# A nanobody against an archaeal HEPN domain-containing protein

Target sequence: MDIEECYSKGFIRKTSIDKELMKSLVKMSESKIIAINSAKIDEITISAYVSMAYDALREILEAICIGKGYKVTSHQCIGELLKTITLNFEYVEFDRMRYIRNGINYYGKEIDLEQGKELLQKILALRVKIKERELKN

Starting nanobody: QVQLVEYGGGSVQAGGYLRLSCVASGSNVIIDEGGWYRQAPGKERELVASIDNLGNTYYADSVKGRFTISRDNAKNTVYLQMNSLKPEDTAVYYCAAVIGGEYFAIYWGQGTQVTVSS

Predicted complex (target, then binder):
Amino acid sequence: MDIEECYSKGFIRKTSIDKELMKSLVKMSESKIIAINSAKIDEITISAYVSMAYDALREILEAICIGKGYKVTSHQCIGELLKTITLNFEYVEFDRMRYIRNGINYYGKEIDLEQGKELLQKILALRVKIKERELKN
Amino acid sequence: QVQLVEYGGGSVQAGGYLRLSCVASGSNVIIDEGGWYRQAPGKERELVASIDNLGNTYYADSVKGRFTISRDNAKNTVYLQMNSLKPEDTAVYYCAAVIGGEYFAIYWGQGTQVTVSS
């Protein structure tokens, strides 16, 4: 789905900046990080924590979109939009993470524990990098 | 309507320097992020440097320590000082700016050629 389709289907809307929603999204993201950092991760739990880490990243990305005047309701359209409203967005990396997470959630694909741990760390690292770059105090 | 125009491209010997400038024009232009991309023949366009509205900078590894990005908000201008130029810096350099208002969007310049001879 390209950016034009994202707009025409209503997945991206221009809106007023909502600082309270931005703050809430950041807090929700931080809560997930606290939970992940306290977790014992094994073959049984790895998929849940990968999904939680992805959601924590998505909440940061959604907060950035809100702060730039956009409401986005599709995970694919978040990436398409960020390519058009910010420099140096890690689109390829994010789109791969979204693709893998969807494979787990919709197609029951298993993730190897070691590959899952690597992906988890990549998601967490990307989240920190983007948050510090785009959501400055 | 917003327009970005690049200045300062040209030819220089290896070890030389150039200073690029990018001037944004239009009604109520506010640059949120400014940046420079480059595209060498047969290669993909790459981000070289960027600067945000707080002055935080990014540099590609290939240019760290040699290139400096800066901005002048009063003139709506973003600068790229390119020192210690190498033949591998030869490319078309494109200004890009995230310009805000009710909404933010990236705008692009037409590009300026930089050629570095041995």
């Amino acid at each position: 789905m390209d950016i034009e389709e994202c707009y025409s289907k209503g997945f991206i809307r221009k809106t007023s900046i909502d600082k309270e929603l931005m703050k809430s999204l950041v807090k929700m993201s931080e809560s997930k990080i606290i939970a992940i950092n306290s977790a014992k991760i094994d073959e049984i739990t790895i998929s849940a924590y990968v999904s939680m880490a992805y959601d924590a990243l998505r909440e940061i990305l959604e907060a950035i979109c809100i702060g730039k005047g956009y409401k986005v309701t599709s995970h694919q359209c978040i990436g398409e939009l960020l390519k058009t409203i910010t420099l140096n967005f890690e689109y390829v990396e994010f789109d791969r993470m979204r693709y893998i997470r969807n494979g787990i959630n919709y197609y029951g694909k298993e993730i190897d524990l070691e590959q899952g741990k690597e992906l988890l760390q990549k998601i967490l690292a990307l989240r920190v990098k983007i948050k510090e770059r785009e959501l400055k105090n | 309507q917003v327009q970005l125009v690049e200045y300062g491209g040209g030819s220089v010997q290896a070890g030389g320097y150039l200073r690029l400038s990018c001037v944004a024009s239009g009604s109520n232009v506010i640059i949120d992020e400014g940046g420079w991309y480059r595209q060498a023949p047969g290669k993909e366009r790459e981000l070289v440097a960027s600067i945000d509205n707080l002055g935080n900078t990014y540099y590609a590894d290939s240019v760290k320590g040699r290139f400096t990005i800066s901005r002048d908000n009063a003139k709506n201008t973003v600068y790229l000082q390119m020192n210690s130029l190498k033949p591998e810096d030869t490319a078309v350099y494109y200004c890009a700016a995230v310009i805000g208002g009710e909404y933010f969007a990236i705008y692009w310049g037409q590009g300026t050629q930089v050629t570095v001879s041995s």

The target was an archaeal HEPN domain-containing protein, and the site centered on its Thr84–Asn88 stretch, where a helix runs into a loop. At the start, the nanobody's CDR3 lay against this stretch and against target Lys14 and Lys68–Tyr70. CDR1 reached Lys68 and Leu87, and CDR2 met Lys136 near the target's C-terminus.

All structures and outcomes here were computed, and none was tested by experiment. Residues are numbered sequentially along each chain, without an antibody numbering scheme. Every substitution was made in the nanobody, and each candidate was compared with the parent sequence, the best design up to that point.

## The CDR2 and CDR3 flanks

The first candidate was Y58N + E102T. Tyr58 in CDR2 only grazed target Asn88, and Glu102 in CDR3 only grazed target Gly69. It ranked better and became the parent sequence. Asn58 formed a hydrogen bond with Asn88, while Thr102 stayed marginal, near target Thr15 and Gly69. Two amides make natural partners, so the new bond may have helped, although the substitutions were not tried separately.

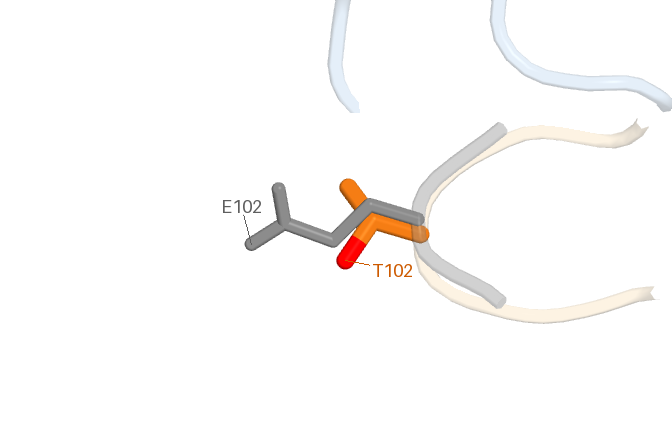
E102T, with the old side chain gray and the new one orange; target residues, blue in these close-ups, are too distant to be drawn here. Dashes in these pictures mark polar contacts in a single prediction; some don't hold up in repeat predictions, and the text doesn't count them.

Next came D52N + Y103R. Asp52 had a salt bridge with target Lys136, and Tyr103 rested on target Lys14, Gly69 and Tyr70. The calculation favored the pair, and both were carried forward. The pose shifted: Asn52 hydrogen-bonded to the backbone of Arg133 and Glu134, while Arg103 formed a salt bridge with Glu4 and lay against Tyr7. Unlike aspartate, asparagine can donate hydrogen bonds to backbone carbonyls, and arginine's long, positive side chain suits an acid beside an aromatic ring, so either could have contributed.

Elsewhere, nanobody Glu33 gained a salt bridge with Lys68 and contact with Thr86, and Asn58 traded its Asn88 bond for packing on Arg133. The backbone hydrogen bonds from nanobody Phe104 to Lys68 and from Ile106 to Thr84 were lost.

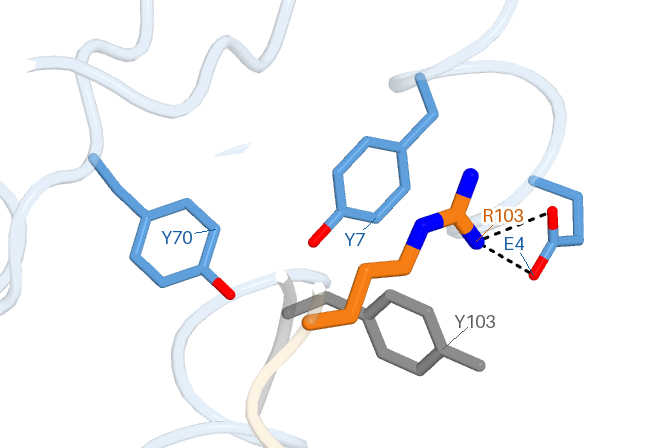
Y103R near target Glu4, Tyr7 and Tyr70, with the old binder laid onto the new pose.

N56Q + F104E altered Asn56, which touched target Lys136, and Phe104, which packed against target Lys68, Tyr70 and Ile85 and made a backbone hydrogen bond to Tyr70. This candidate ranked far worse, with no reliable pose. Placing a charge where a ring had covered largely nonpolar surface was a plausible cause, but the longer Gln56 may also have mattered.

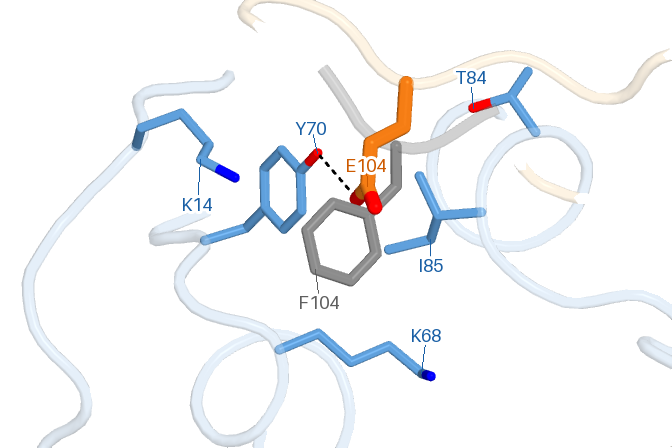
F104E among target Lys14, Lys68, Tyr70, Thr84 and Ile85.

In G55F + R103Y, Gly55 had no consistent target contact, whereas Arg103 engaged target Glu4 and Tyr7. The result ranked worse. Phe55 found no steady partner, and Tyr103 packed on Tyr7, Lys14 and Tyr70 without the salt bridge. Nanobody Thr102 gained a backbone hydrogen bond to Lys14, but Asn52 lost its bond to Glu134. The missing charge pair could explain the decline, as could stiffening CDR2 by removing a glycine.

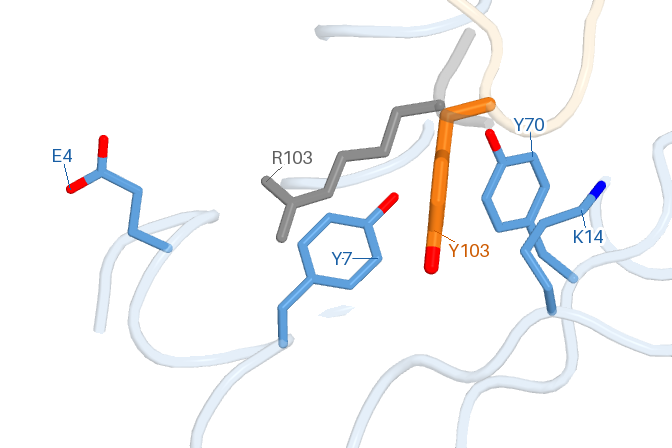
R103Y beside target Glu4, Tyr7, Lys14 and Tyr70.

## The central loop and the target's C-terminus

E33L changed one CDR1 residue. Glu33 paired with target Lys68, packed on Thr86 and Leu87, and hydrogen-bonded to the Leu87 backbone, though it also sat near the like-charged Glu134. The calculation strongly disfavored the substitution and could not place the nanobody with confidence. Leucine can make neither polar interaction, and those were apparently worth more than any relief from repulsion.

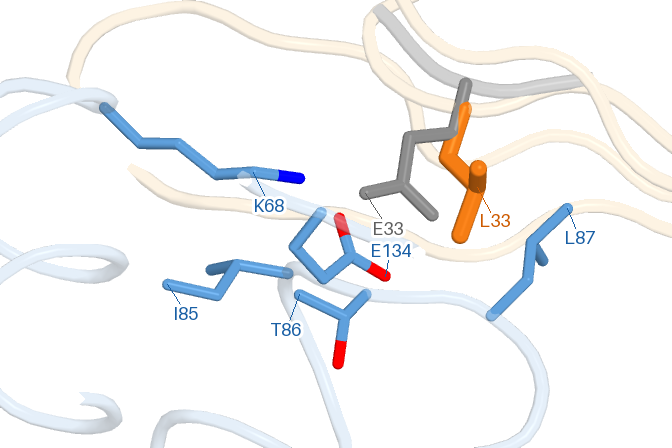
E33L, laid onto the parent's pose, near target Lys68, Ile85–Leu87 and Glu134.

L54Y replaced a CDR2 leucine that, in the current pose, just brushed target Glu134 and Leu135. It ranked better and entered the parent sequence. Tyr54 packed against Leu135 and Lys136, and nanobody Asn56 gained a hydrogen bond to the Arg133 backbone. A broad ring can cover both a leucine and the aliphatic stem of a lysine, which probably improved the fit at this edge.

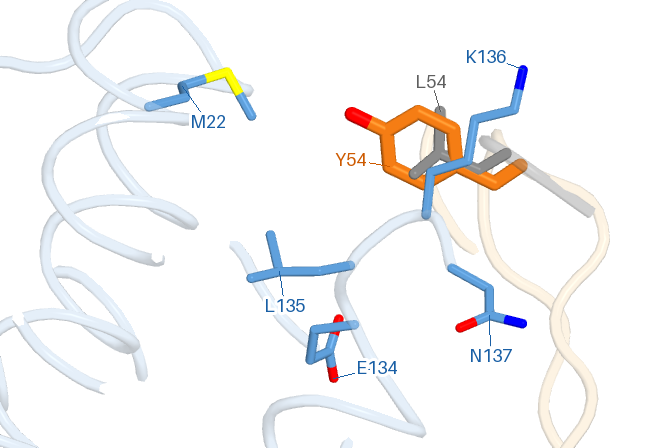
L54Y beside target Met22 and Glu134–Asn137.

G34V + R103D combined a change at Gly34, in slight contact with target Leu87, with replacement of the arginine that met target Glu4 and Tyr7. The candidate ranked far worse. Val34 added no real contact, and Asp103 merely grazed Tyr70. Nanobody Tyr37 gained packing on Asn88, but Asn56 lost its Arg133 bond and Phe104 its contact with Lys14. A short acid would be a poor partner for Glu4, though valine might also have distorted CDR1.

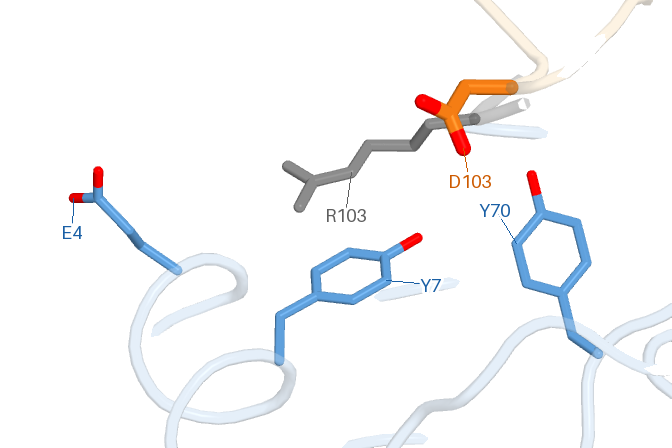
R103D with target Glu4, Tyr7 and Tyr70.

G35P + N52L changed Gly35, which scarcely met target Leu87, and Asn52, which bonded to the backbone of target Arg133 and Glu134. It was heavily disfavored, and no dependable complex emerged. Leucine's side chain cannot hydrogen-bond, and proline both adds bulk and constrains the backbone, so either could have been responsible.

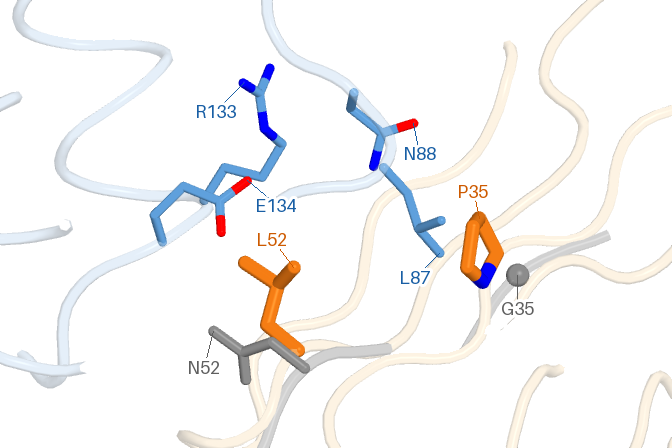
G35P + N52L, laid onto the parent's pose, with target Leu87, Asn88, Arg133 and Glu134.

E33N + A96L replaced Glu33, the partner of target Lys68, Thr86 and Leu87, together with Ala96, which lightly touched Leu87. The pair ranked far worse, leaving the pose uncertain. Asparagine is polar but shorter and uncharged, so it could not have kept the salt bridge. Leu96 may have added crowding.

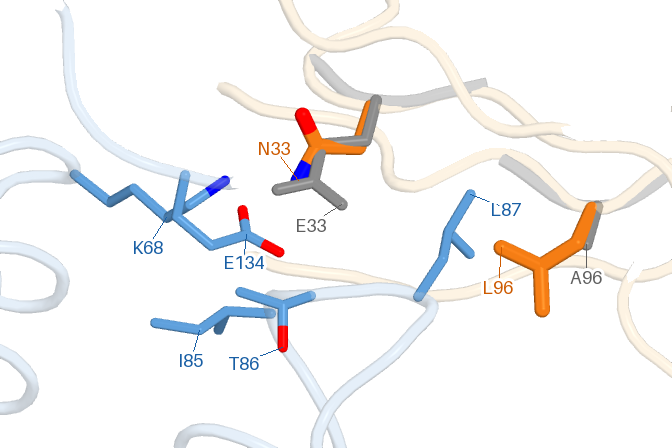
E33N + A96L, laid onto the parent's pose, near target Lys68, Ile85–Leu87 and Glu134.

## CDR3 and the surface around Leu87

G101V enlarged a CDR3 glycine at the fringe of target Lys14. The ranking was essentially unchanged, and the parent sequence was kept. Val101 was just as peripheral; nanobody Tyr37 gained contact with Asn88, while Phe104 lost contact with Lys68. This position seemed to have room for valine but little for it to touch.

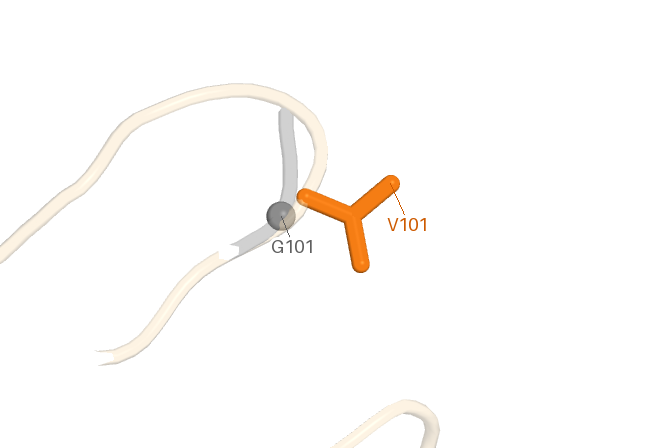
G101V, with no target residue close enough to be drawn.

G35M enlarged another glycine, this one in faint contact with target Leu87. It ranked far worse and yielded no credible pose. The sparse original contact did not explain so large an effect. A side chain here may have obstructed the approach of Leu87 or disturbed the nanobody's own packing.

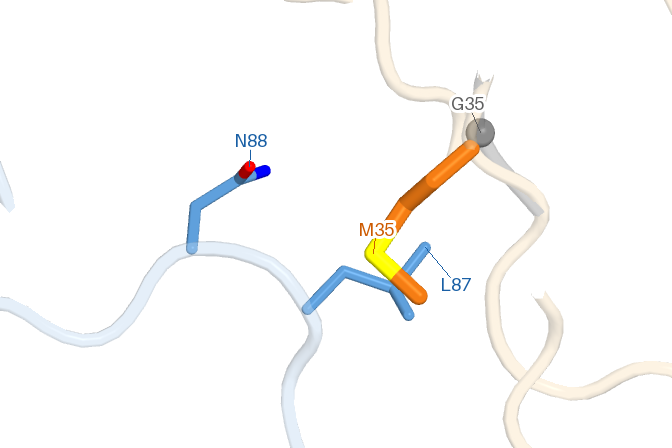
G35M, laid onto the parent's pose, beside target Leu87 and Asn88.

V98M + R103N altered Val98, which sat against target Ile85, Thr86 and Leu87, and Arg103, the partner of target Glu4 and Tyr7. The calculation strongly disfavored it, and the placement became unreliable. Methionine may have been too long for the valine's space, while asparagine lacked arginine's reach and charge.

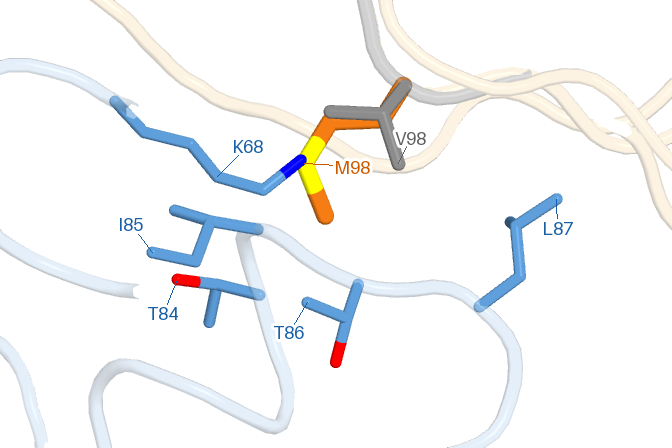
V98M, laid onto the parent's pose, against target Lys68 and Thr84–Leu87.

N58Y + V98M paired the same substitution over target Ile85–Leu87 with a return to tyrosine at Asn58, which packed on target Arg133. This too ranked far worse, without a trustworthy pose. Two poor results cast suspicion on Met98, but it was never tried alone, and the starting Tyr58 might no longer have fitted the shifted pose.

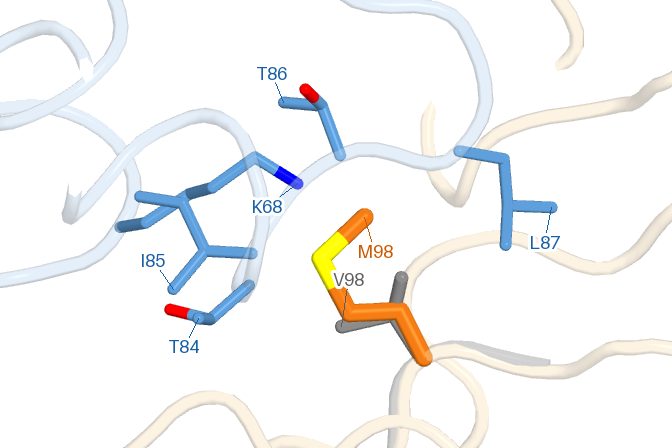
V98M in the N58Y + V98M candidate, laid onto the parent's pose, with target Lys68 and Thr84–Leu87.

G35L + F104Y changed the glycine bordering target Leu87 and added a hydroxyl to Phe104, whose ring contacted target Lys14, Lys68, Tyr70 and Ile85. The candidate was strongly disfavored, with no well-defined binding mode predicted. Since methionine at 35 had been enough for a similar result, leucine there could account for this one, leaving the effect of Tyr104 unknown.

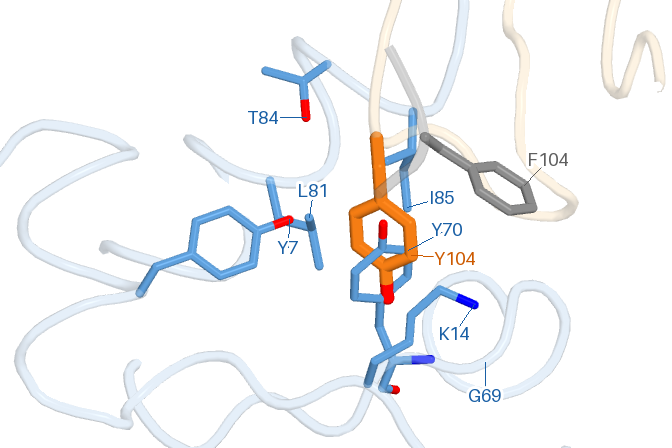
F104Y, laid onto the parent's pose, among target Tyr7, Lys14, Tyr70, Leu81 and Ile85.

## Leu87 and the interface edges

G34T + R103H modified Gly34, barely in reach of target Leu87, and Arg103, which contacted target Glu4 and Tyr7. It ranked far worse. Thr34 remained marginal, His103 packed on Tyr7 and Lys14 with no salt bridge, and nanobody Phe104 lost contact with Lys14. Histidine, shorter and mostly neutral, was probably a weak stand-in for arginine, although a branched residue at 34 may again have carried a cost.

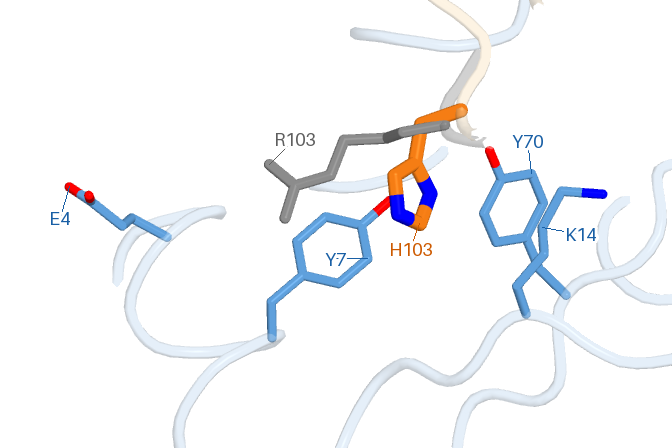
R103H beside target Glu4, Tyr7, Lys14 and Tyr70.

Y54D + R103Y replaced the ring on target Leu135 and Lys136 and the arginine on target Glu4 and Tyr7. The calculation ranked it far worse and gave no convincing pose. Tyr103 had accompanied a milder decline earlier, which suggested that Asp54 added harm, perhaps by giving up packing and bringing a negative charge near target Glu134.

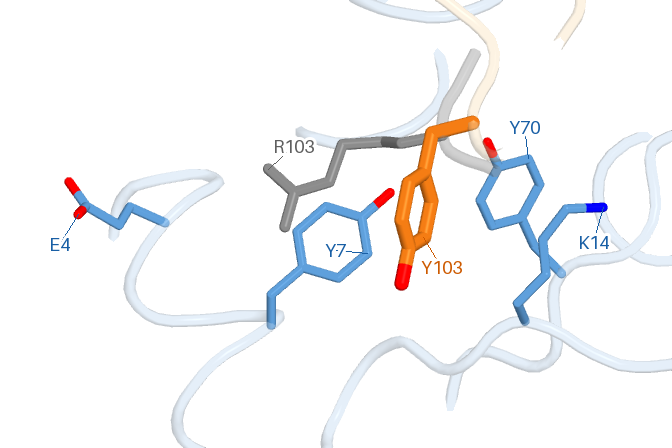
R103Y in the Y54D + R103Y candidate, with target Glu4, Tyr7, Lys14 and Tyr70.

## The resulting interface

The best design carried D52N + L54Y + Y58N + E102T + Y103R. It ranked far better than the start, with a confidently predicted interface.

Final nanobody: QVQLVEYGGGSVQAGGYLRLSCVASGSNVIIDEGGWYRQAPGKERELVASINNYGNTNYADSVKGRFTISRDNAKNTVYLQMNSLKPEDTAVYYCAAVIGGTRFAIYWGQGTQVTVSS

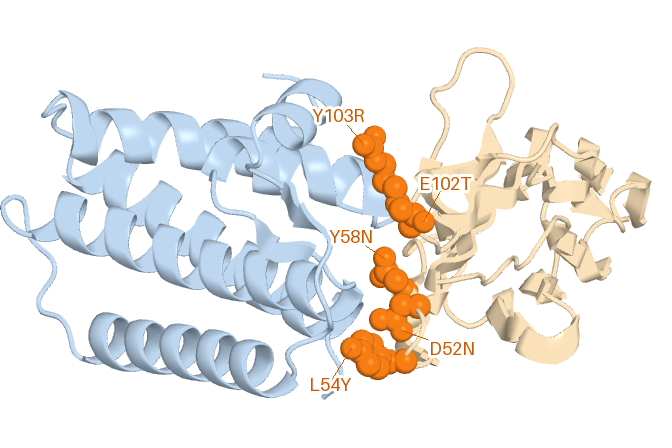
The final complex, with the target pale blue, the nanobody pale orange and side chains that differ from the start as orange spheres.

At the center, the predictions favored an acid at nanobody position 33, able to reach target Lys68 and the Leu87 backbone. Asp32 also paired with Lys68, and Val98, Phe104 and Ile106 supplied nonpolar packing across target Tyr70 and Thr84–Leu87. Nanobody Tyr37 and Ser50 hydrogen-bonded to target Asn88, with Leu47 packed alongside, though these three were never varied.

Along the target's C-terminus, the preferred design offered an aromatic ring at 54 for Leu135 and Lys136, amides at 52 and 56 for the exposed backbone, and Asn58 against Arg133. At the other edge, it presented the long, positive Arg103 to Glu4 and Tyr7. Every replacement of that arginine ranked worse, but always alongside a second substitution.

The clearest things to avoid, according to the predictions, were a nonpolar residue at 33 and bulk at Gly35. Branched residues at 34, methionine at 98 and acids at 54 or 104 were also disfavored, though only in combinations.